Scientist: The target is a bacterial lipoprotein with a Yx(FWY)xxD motif: MNWKLALNGAVAGAALLVAACGSYGTSAYGTSASPSSNGRYPGVTSSTAGTPAPPATATVSLRNTPLGQILVDGSGRTLYLFEADKANISNCYGDCASVWPPLIASSTPTGGGGINQSLLTTTTRKDGSLEVVYNGHPLYYFVSDKQAGDTTGQAISSFGADWYVISATGSKVDKG
The starting minibinder is: DDEEKERRNRILILIIFILVDIFVRIRDFMYENREFFEENPRVKSFFERILRIIAKIIRKIAQQL

Co-folded model of the target and the binder:
Amino acid sequence: MNWKLALNGAVAGAALLVAACGSYGTSAYGTSASPSSNGRYPGVTSSTAGTPAPPATATVSLRNTPLGQILVDGSGRTLYLFEADKANISNCYGDCASVWPPLIASSTPTGGGGINQSLLTTTTRKDGSLEVVYNGHPLYYFVSDKQAGDTTGQAISSFGADWYVISATGSKVDKG
Amino acid sequence: DDEEKERRNRILILIIFILVDIFVRIRDFMYENREFFEENPRVKSFFERILRIIAKIIRKIAQQL
């Protein structure tokens, strides 16, 4: 295949995926002709009978990076704290949550090796969803972190406060 | 003013999502055609540089929010 044609196809596909992004995280799927064909989307309850269960339990682990050992999710995706969040209260909504999506759990989160399980809790967001909290810090992703170990959100000032990766002890890592 | 800032922020967020989508599509394209890119390291390096530039632009835009 001519890679120039494949490159052009990738650009055209980008436009189509933007339209499909509107259904991201809002549907589940099934193998039947019933409404249970909601698809497999992160952040949506898709535990319909006969479908593969999505990850229902939020997992928090540690990953070695140039910033030290930092909190990541079960896929190795970097987690951040938002300095505007005080006392276990999540303050990132709307546009903020579009850029910094919260880590949502359906039940008690679990910690991998090195995680202090007693520091893992949840807080209820305004919409009733449960956000994972570590050492009093609600946890978020950054939209541009697309591979395990990405930390491109580190030390960004955005939405009125700073964002930092989190150490094993639950403190911000302020290594700019 | 506040209304102008809100319009600017919505435009910037839209740009971020477009850039993220482009980033993901380029990365997925490179994975789907990984044999070609491994056989052509100069082309692979060029695309990797494009991905790094996109990520840097997203970071700079996010800092304006």
């Amino acid at each position: 295949m001519n890679w120039k044609l494949a490159l052009n196809g990738a650009v055209a596909g980008a436009a189509l995926l933007v339209a499909a992004c509107g259904s991201y995280g809002t549907s589940a799927y099934g193998t039947s002709a019933s409404p249970s064909s909601n698809g497999r989307y992160p952040g949506v309850t898709s535990s319909t009978a006969g479908t593969p269960a999505p990850p229902a339990t939020a997992t928090v682990s540690l990953r070695n990076t140039p910033l030290g050992q930092i909190l990541v999710d079960g896929s190795g995706r970097t987690l951040y704290l938002f300095e505007a969040d005080k006392a276990n209260i999540s303050n990132c909504y709307g546009d903020c949550a579009s850029v910094w999506p919260p880590l949502i759990a359906s039940s008690t989160p679990t910690g991998g090796g090195g995680i202090n399980q007693s520091l893992l809790t949840t807080t209820t967001r305004k919409d009733g969803s449960l956000e994972v909290v570590y050492n009093g810090h609600p946890l978020y992703y950054f939209v541009s972190d697309k591979q395990a170990g990405d930390t491109t959100g580190q030390a960004i000032s955005s939405f009125g406060a700073d964002w930092y990766v989190i150490s094993a002890t639950g403190s911000k890592v302020d290594k700019g | 003013d506040d209304e102008e800032k809100e319009r600017r922020n919505r435009i910037l967020i839209l740009i971020i999502f477009i850039l993220v989508d482009i980033f993901v599509r380029i990365r997925d394209f490179m994975y789907e055609n990984r044999e070609f890119f491994e056989e052509n390291p100069r082309v692979k390096s060029f695309f990797e540089r494009i991905l790094r530039i996109i990520a840097k632009i997203i970071r700079k835009i996010a800092q304006q929010l």

Colleague: All the structures here are computed rather than measured, as is every verdict on whether a change improves, harms or maintains binding.

Scientist: What happens with Ile13 to Arg and Gln63 to Asn in the binder?

Colleague: The pair is predicted to weaken binding. In the parent, our best design so far, Ile13 on the first helix rests against the target's Asp95 and Val99, and Gln63 on the second helix meets its Ile156. The variant cannot be placed reliably, so its contacts are unknown, and either substitution could be responsible.

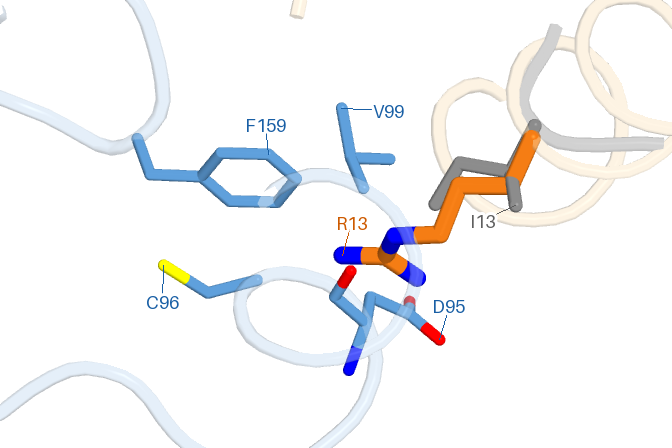
Ile13 to Arg near target Asp95, Val99 and Phe159, with the old side chain gray, the new one orange and target residues blue. Each close-up shows one of several predicted models, with close polar atoms joined by dashes; the text goes by what most predictions agree on, which may be fewer bonds.

Scientist: And Ile13 to Arg alone?

Colleague: That is expected to hurt, again leaving no dependable binding arrangement. Arginine might seem a natural partner for the target's Asp95, but a compact hydrophobic side chain probably suits the neighboring Val99 better. We keep the parent.

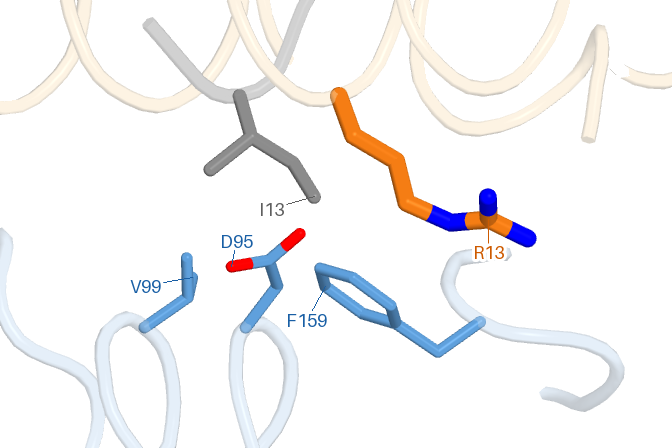
Ile13 to Arg beside target Asp95, Val99 and Phe159.

Scientist: How about Asp21 to Leu with Gln63 to Phe?

Colleague: This variant is predicted to bind worse. The parent's Asp21, on the first helix, touches target Val18, while Gln63 lies against target Ile156. Both replacements are more hydrophobic, like those partners, yet the modelled complex becomes uncertain. The pair doesn't reveal which is at fault.

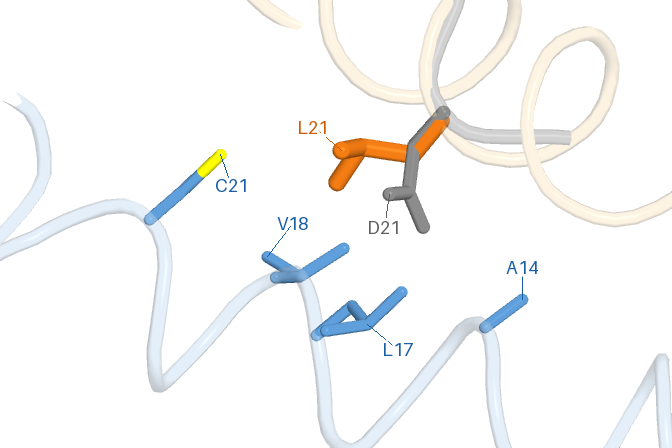
Asp21 to Leu near target Ala14, Leu17, Val18 and Cys21.

Scientist: What does Ala62 to Gly do?

Colleague: It is expected to reduce affinity. Ala62, near the end of the second helix, nestles against target Phe142 and Ile156, and its backbone hydrogen-bonds to target Ser158. The variant has no clear placement. Glycine removes the methyl group and tends to loosen helices, which could undermine both kinds of contact.

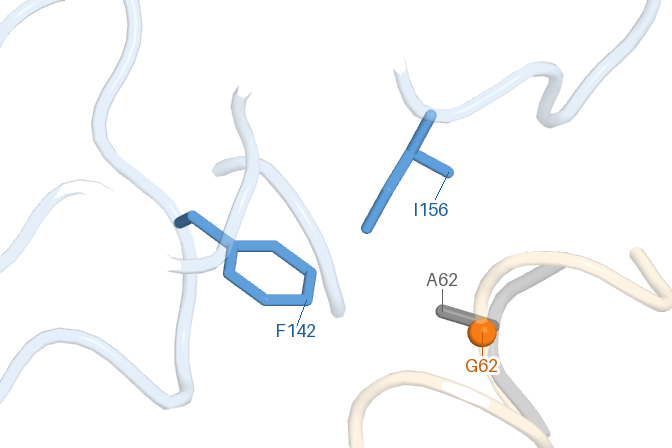
Ala62 to Gly beside target Phe142 and Ile156.

Scientist: What about Asp21 to Leu by itself?

Colleague: The modelled interaction gets weaker, and the binder's position is again doubtful. Leucine looks a better match for target Val18 than aspartate, so the contacts don't explain this. The starting design remains the parent.

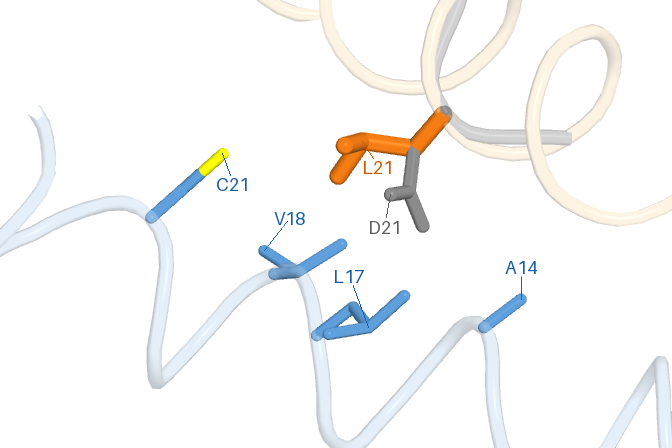
Asp21 to Leu alongside target Ala14, Leu17, Val18 and Cys21.

Scientist: Suppose we change Phe23 to Tyr.

Colleague: That is predicted to strengthen binding greatly. The ring, on the first helix, still lies against target Lys146, and the residue gains a hydrogen bond to target Gln147 as the binder repositions. Tyrosine plausibly suits this polar loop because it adds a hydroxyl without giving up the packing surface. This becomes the parent.

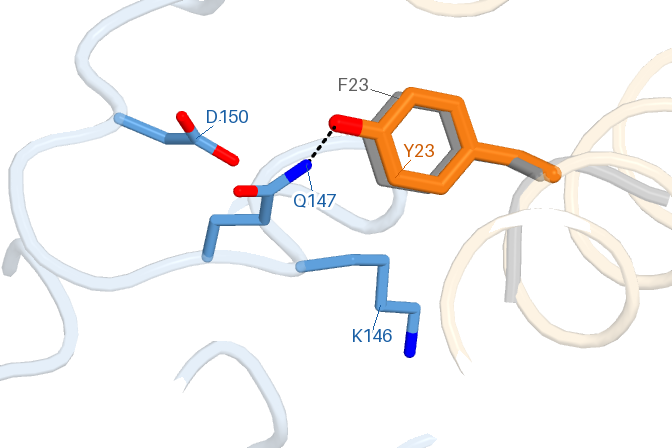
Phe23 to Tyr with target Lys146, Gln147 and Asp150.

Scientist: How does Arg25 to Glu with Glu32 to Leu fare?

Colleague: It is predicted to bind much worse. Both sit on the first helix. Arg25 only grazes target Ala14, Leu17, Val18 and Cys21, and Glu25 just brushes target Ala10 and Ala14. Position 32 has no lasting contact either way. The binder moves, bringing its Val20 against target Lys146 and its Ala62 against target Ile156, but these contacts don't account for the loss. We keep neither substitution.

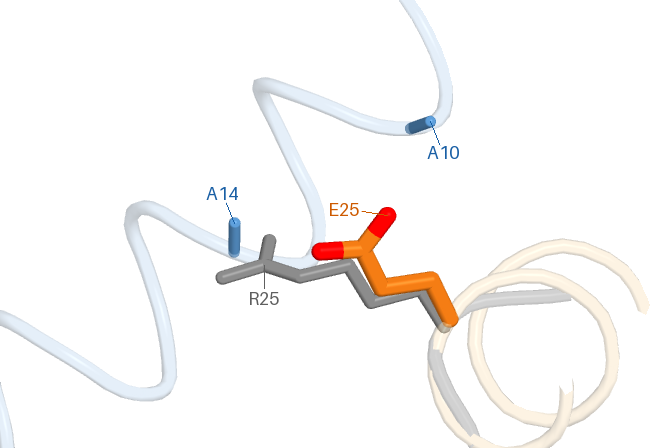
Arg25 to Glu near target Ala10 and Ala14.

Scientist: And Arg27 to Asp?

Colleague: Expect it to hurt a great deal. From the first helix, Arg27 hydrogen-bonds to the backbone of target Lys146 and leans on target Gln147. The variant finds no reliable placement. Aspartate is short and oppositely charged, and its side chain cannot donate a hydrogen bond to a backbone carbonyl.

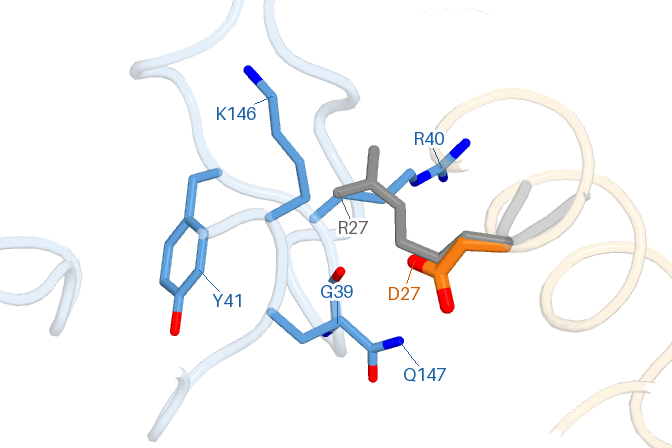
Arg27 to Asp near target Arg40, Tyr41, Lys146 and Gln147.

Scientist: What about Arg27 to Lys, which keeps the charge?

Colleague: The modelled interaction gets far weaker here too. Lys27 touches and hydrogen-bonds to target Gln147, but the bond to the backbone of target Lys146 is gone, and the binder's Gln63 loses contact with target Ile156. Positive charge alone is apparently not enough.

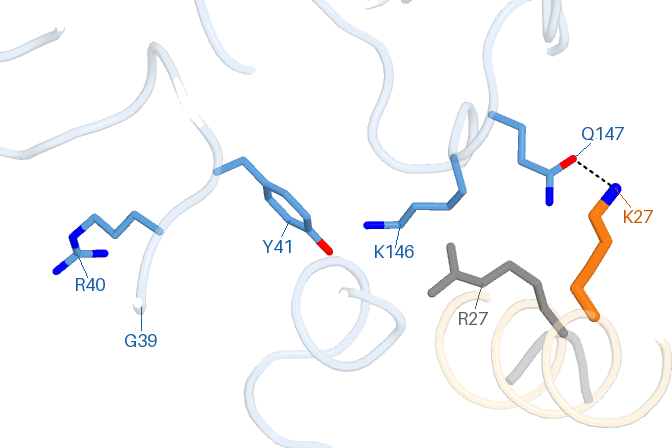
Arg27 to Lys near target Arg40, Tyr41, Lys146 and Gln147.

Scientist: And Arg27 to His?

Colleague: That is expected to reduce affinity sharply, with no trustworthy arrangement to inspect. Together, these substitutions suggest that arginine's reach and its guanidinium group matter for engaging the backbone of target Lys146. Arg27 stays.

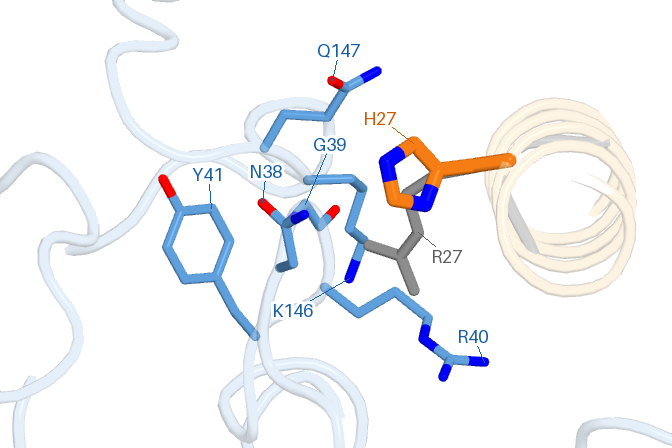
Arg27 to His near target Asn38, Tyr41, Lys146 and Gln147.

Scientist: What happens with Arg59 to Leu?

Colleague: It is predicted to weaken binding severely. Arg59, on the second helix, hydrogen-bonds to the backbones of target Thr152 and Gln154 while lying against target Ile156. The variant's placement is unresolved. Leucine could offer packing, but its side chain cannot make those bonds, which is the likely cost.

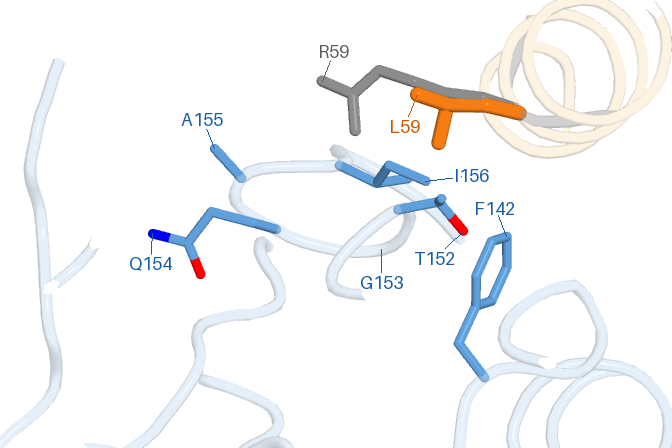
Arg59 to Leu near target Thr152, Gln154 and Ile156.

Scientist: How about Ala55 to Gln?

Colleague: That is expected to help substantially. Ala55, a helical turn before Arg59, hardly reaches target Ser144 and Thr152. With the binder slightly differently engaged, Gln55 hydrogen-bonds to the target's Ser144 backbone and to its Asp150, and rests on its Thr152. The longer side chain seems to span a gap, with an amide suited to the polar groups across it. This is the new parent, carrying Tyr23 and Gln55.

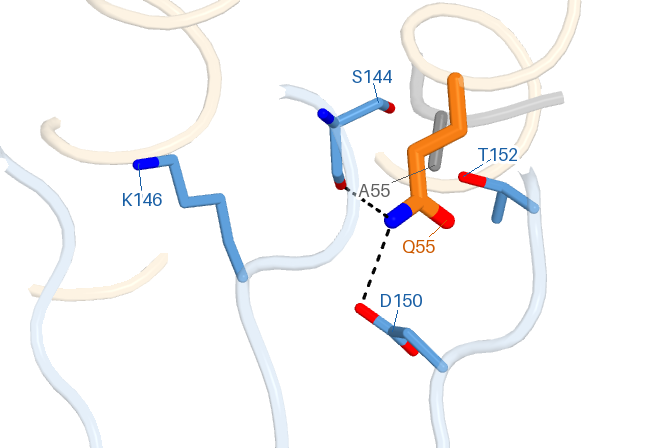
Ala55 to Gln among target Ser144, Lys146, Asp150 and Thr152.

Scientist: What does Arg25 to Ile do?

Colleague: Predicted binding is about the same. Arg25 has no persistent target contact in this parent. Ile25 meets target Leu17, and the binder's Val20 picks up target Lys146, but the extra contacts bring no clear benefit, so the parent stands.

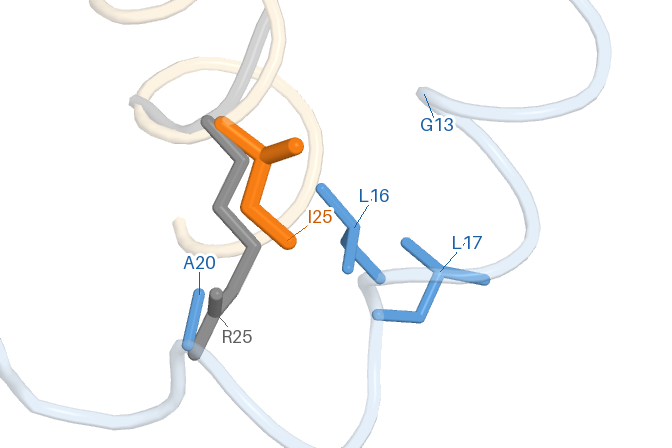
Arg25 to Ile near target Gly13, Leu16, Leu17 and Ala20.

Scientist: And Phe36 to His together with Ala62 to Lys?

Colleague: The variant is predicted to bind far worse. In the parent, Phe36 on the first helix touches target Trp3, while Ala62 sits against target Phe142 and bonds through its backbone to target Ser158. No convincing complex emerges for the variant. Lysine may crowd a site that fits alanine, but histidine also makes position 36 more polar, and the effects can't be separated.

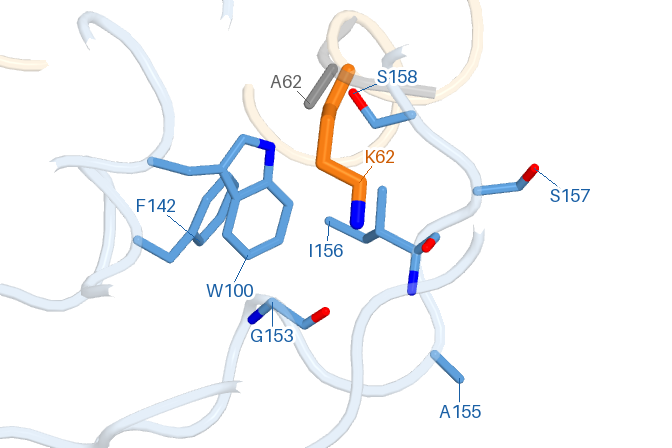
Ala62 to Lys near target Phe142, Ile156 and Ser158.

Scientist: What about Ile58 to Val?

Colleague: Expected affinity is essentially unchanged. Ile58, on the second helix, contacts target Ser144, and Val58 contacts both that residue and target Phe142. As the binder resettles, its Val20 gains target Ser144 and Lys146, while its Phe36 leaves target Trp3. Either branched side chain seems acceptable, and we keep isoleucine.

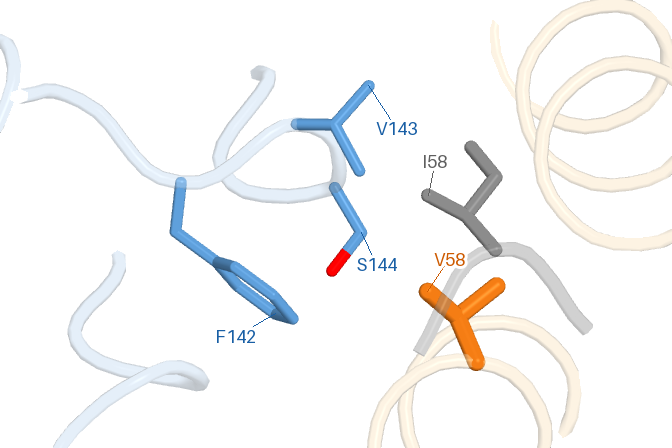
Ile58 to Val beside target Phe142, Val143 and Ser144.

Scientist: How does Val20 to Leu with Val24 to Asp fare?

Colleague: The pair is expected to enhance affinity. On the first helix, Leu20 keeps valine's contact with target Val143 and also reaches target Lys146. Asp24 forms a salt bridge with that lysine, where valine only packed. The binder shifts, and its Arg10 gains a salt bridge with target Asp95. Leucine plausibly suits the lysine's hydrocarbon stem and aspartate its charged tip, though neither can be credited alone. Both are carried forward.

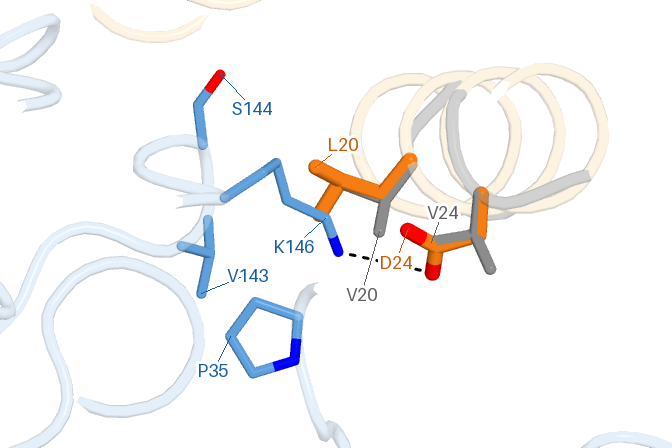
Val24 to Asp and Val20 to Leu near target Val143, Ser144 and Lys146.

Scientist: Which design is best overall?

Colleague: That one, which combines Leu20, Tyr23, Asp24 and Gln55. It is predicted to bind far better than the start, with a confidently modelled interface.
Its sequence is: DDEEKERRNRILILIIFILLDIYDRIRDFMYENREFFEENPRVKSFFERILRIIQKIIRKIAQQL

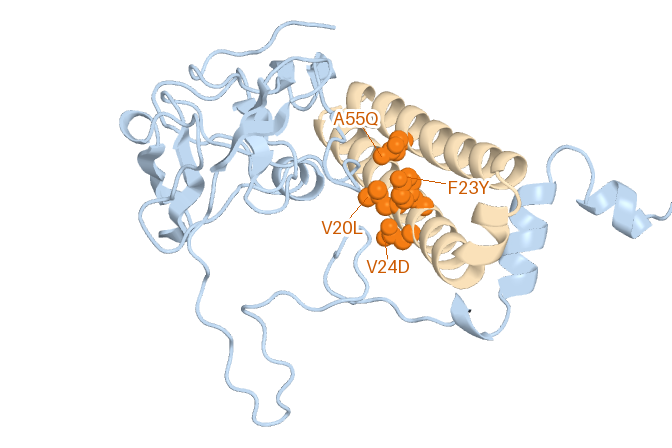
The whole final complex, with the target pale blue, the binder pale orange and side chains that differ from the start as orange spheres.

Scientist: So what does this target want from a binder?

Colleague: The predictions favor surrounding the target's Lys146 with leucine at binder position 20, tyrosine at 23 and aspartate at 24, combining packing with an opposite charge. Tyr23's hydrogen bond to target Gln147 is absent from the final model, so it may not be the whole reason tyrosine is favored. Further back on that helix, Ile13 covers target Val99 and Asp95, with Arg10 pairing with the aspartate.

On the second helix, they favor long hydrogen-bonding side chains, Gln55 and Arg59, that reach the target's backbone at Ser144, Thr152 and Gln154. Position 58 accepts isoleucine or valine, and alanine suits 62, against target Phe142. Beyond it, the binder's Gln63 rests on target Ile156, and its Leu65 packs and pairs backbones with target Phe159.

They argue against arginine at 13, leucine at 21 or 59, and glycine at 62. Replacing Arg27 is also disfavored, even with lysine, although its contacts are not retained in the final model. Extra hydrophobic contact at 25 offers no predicted gain.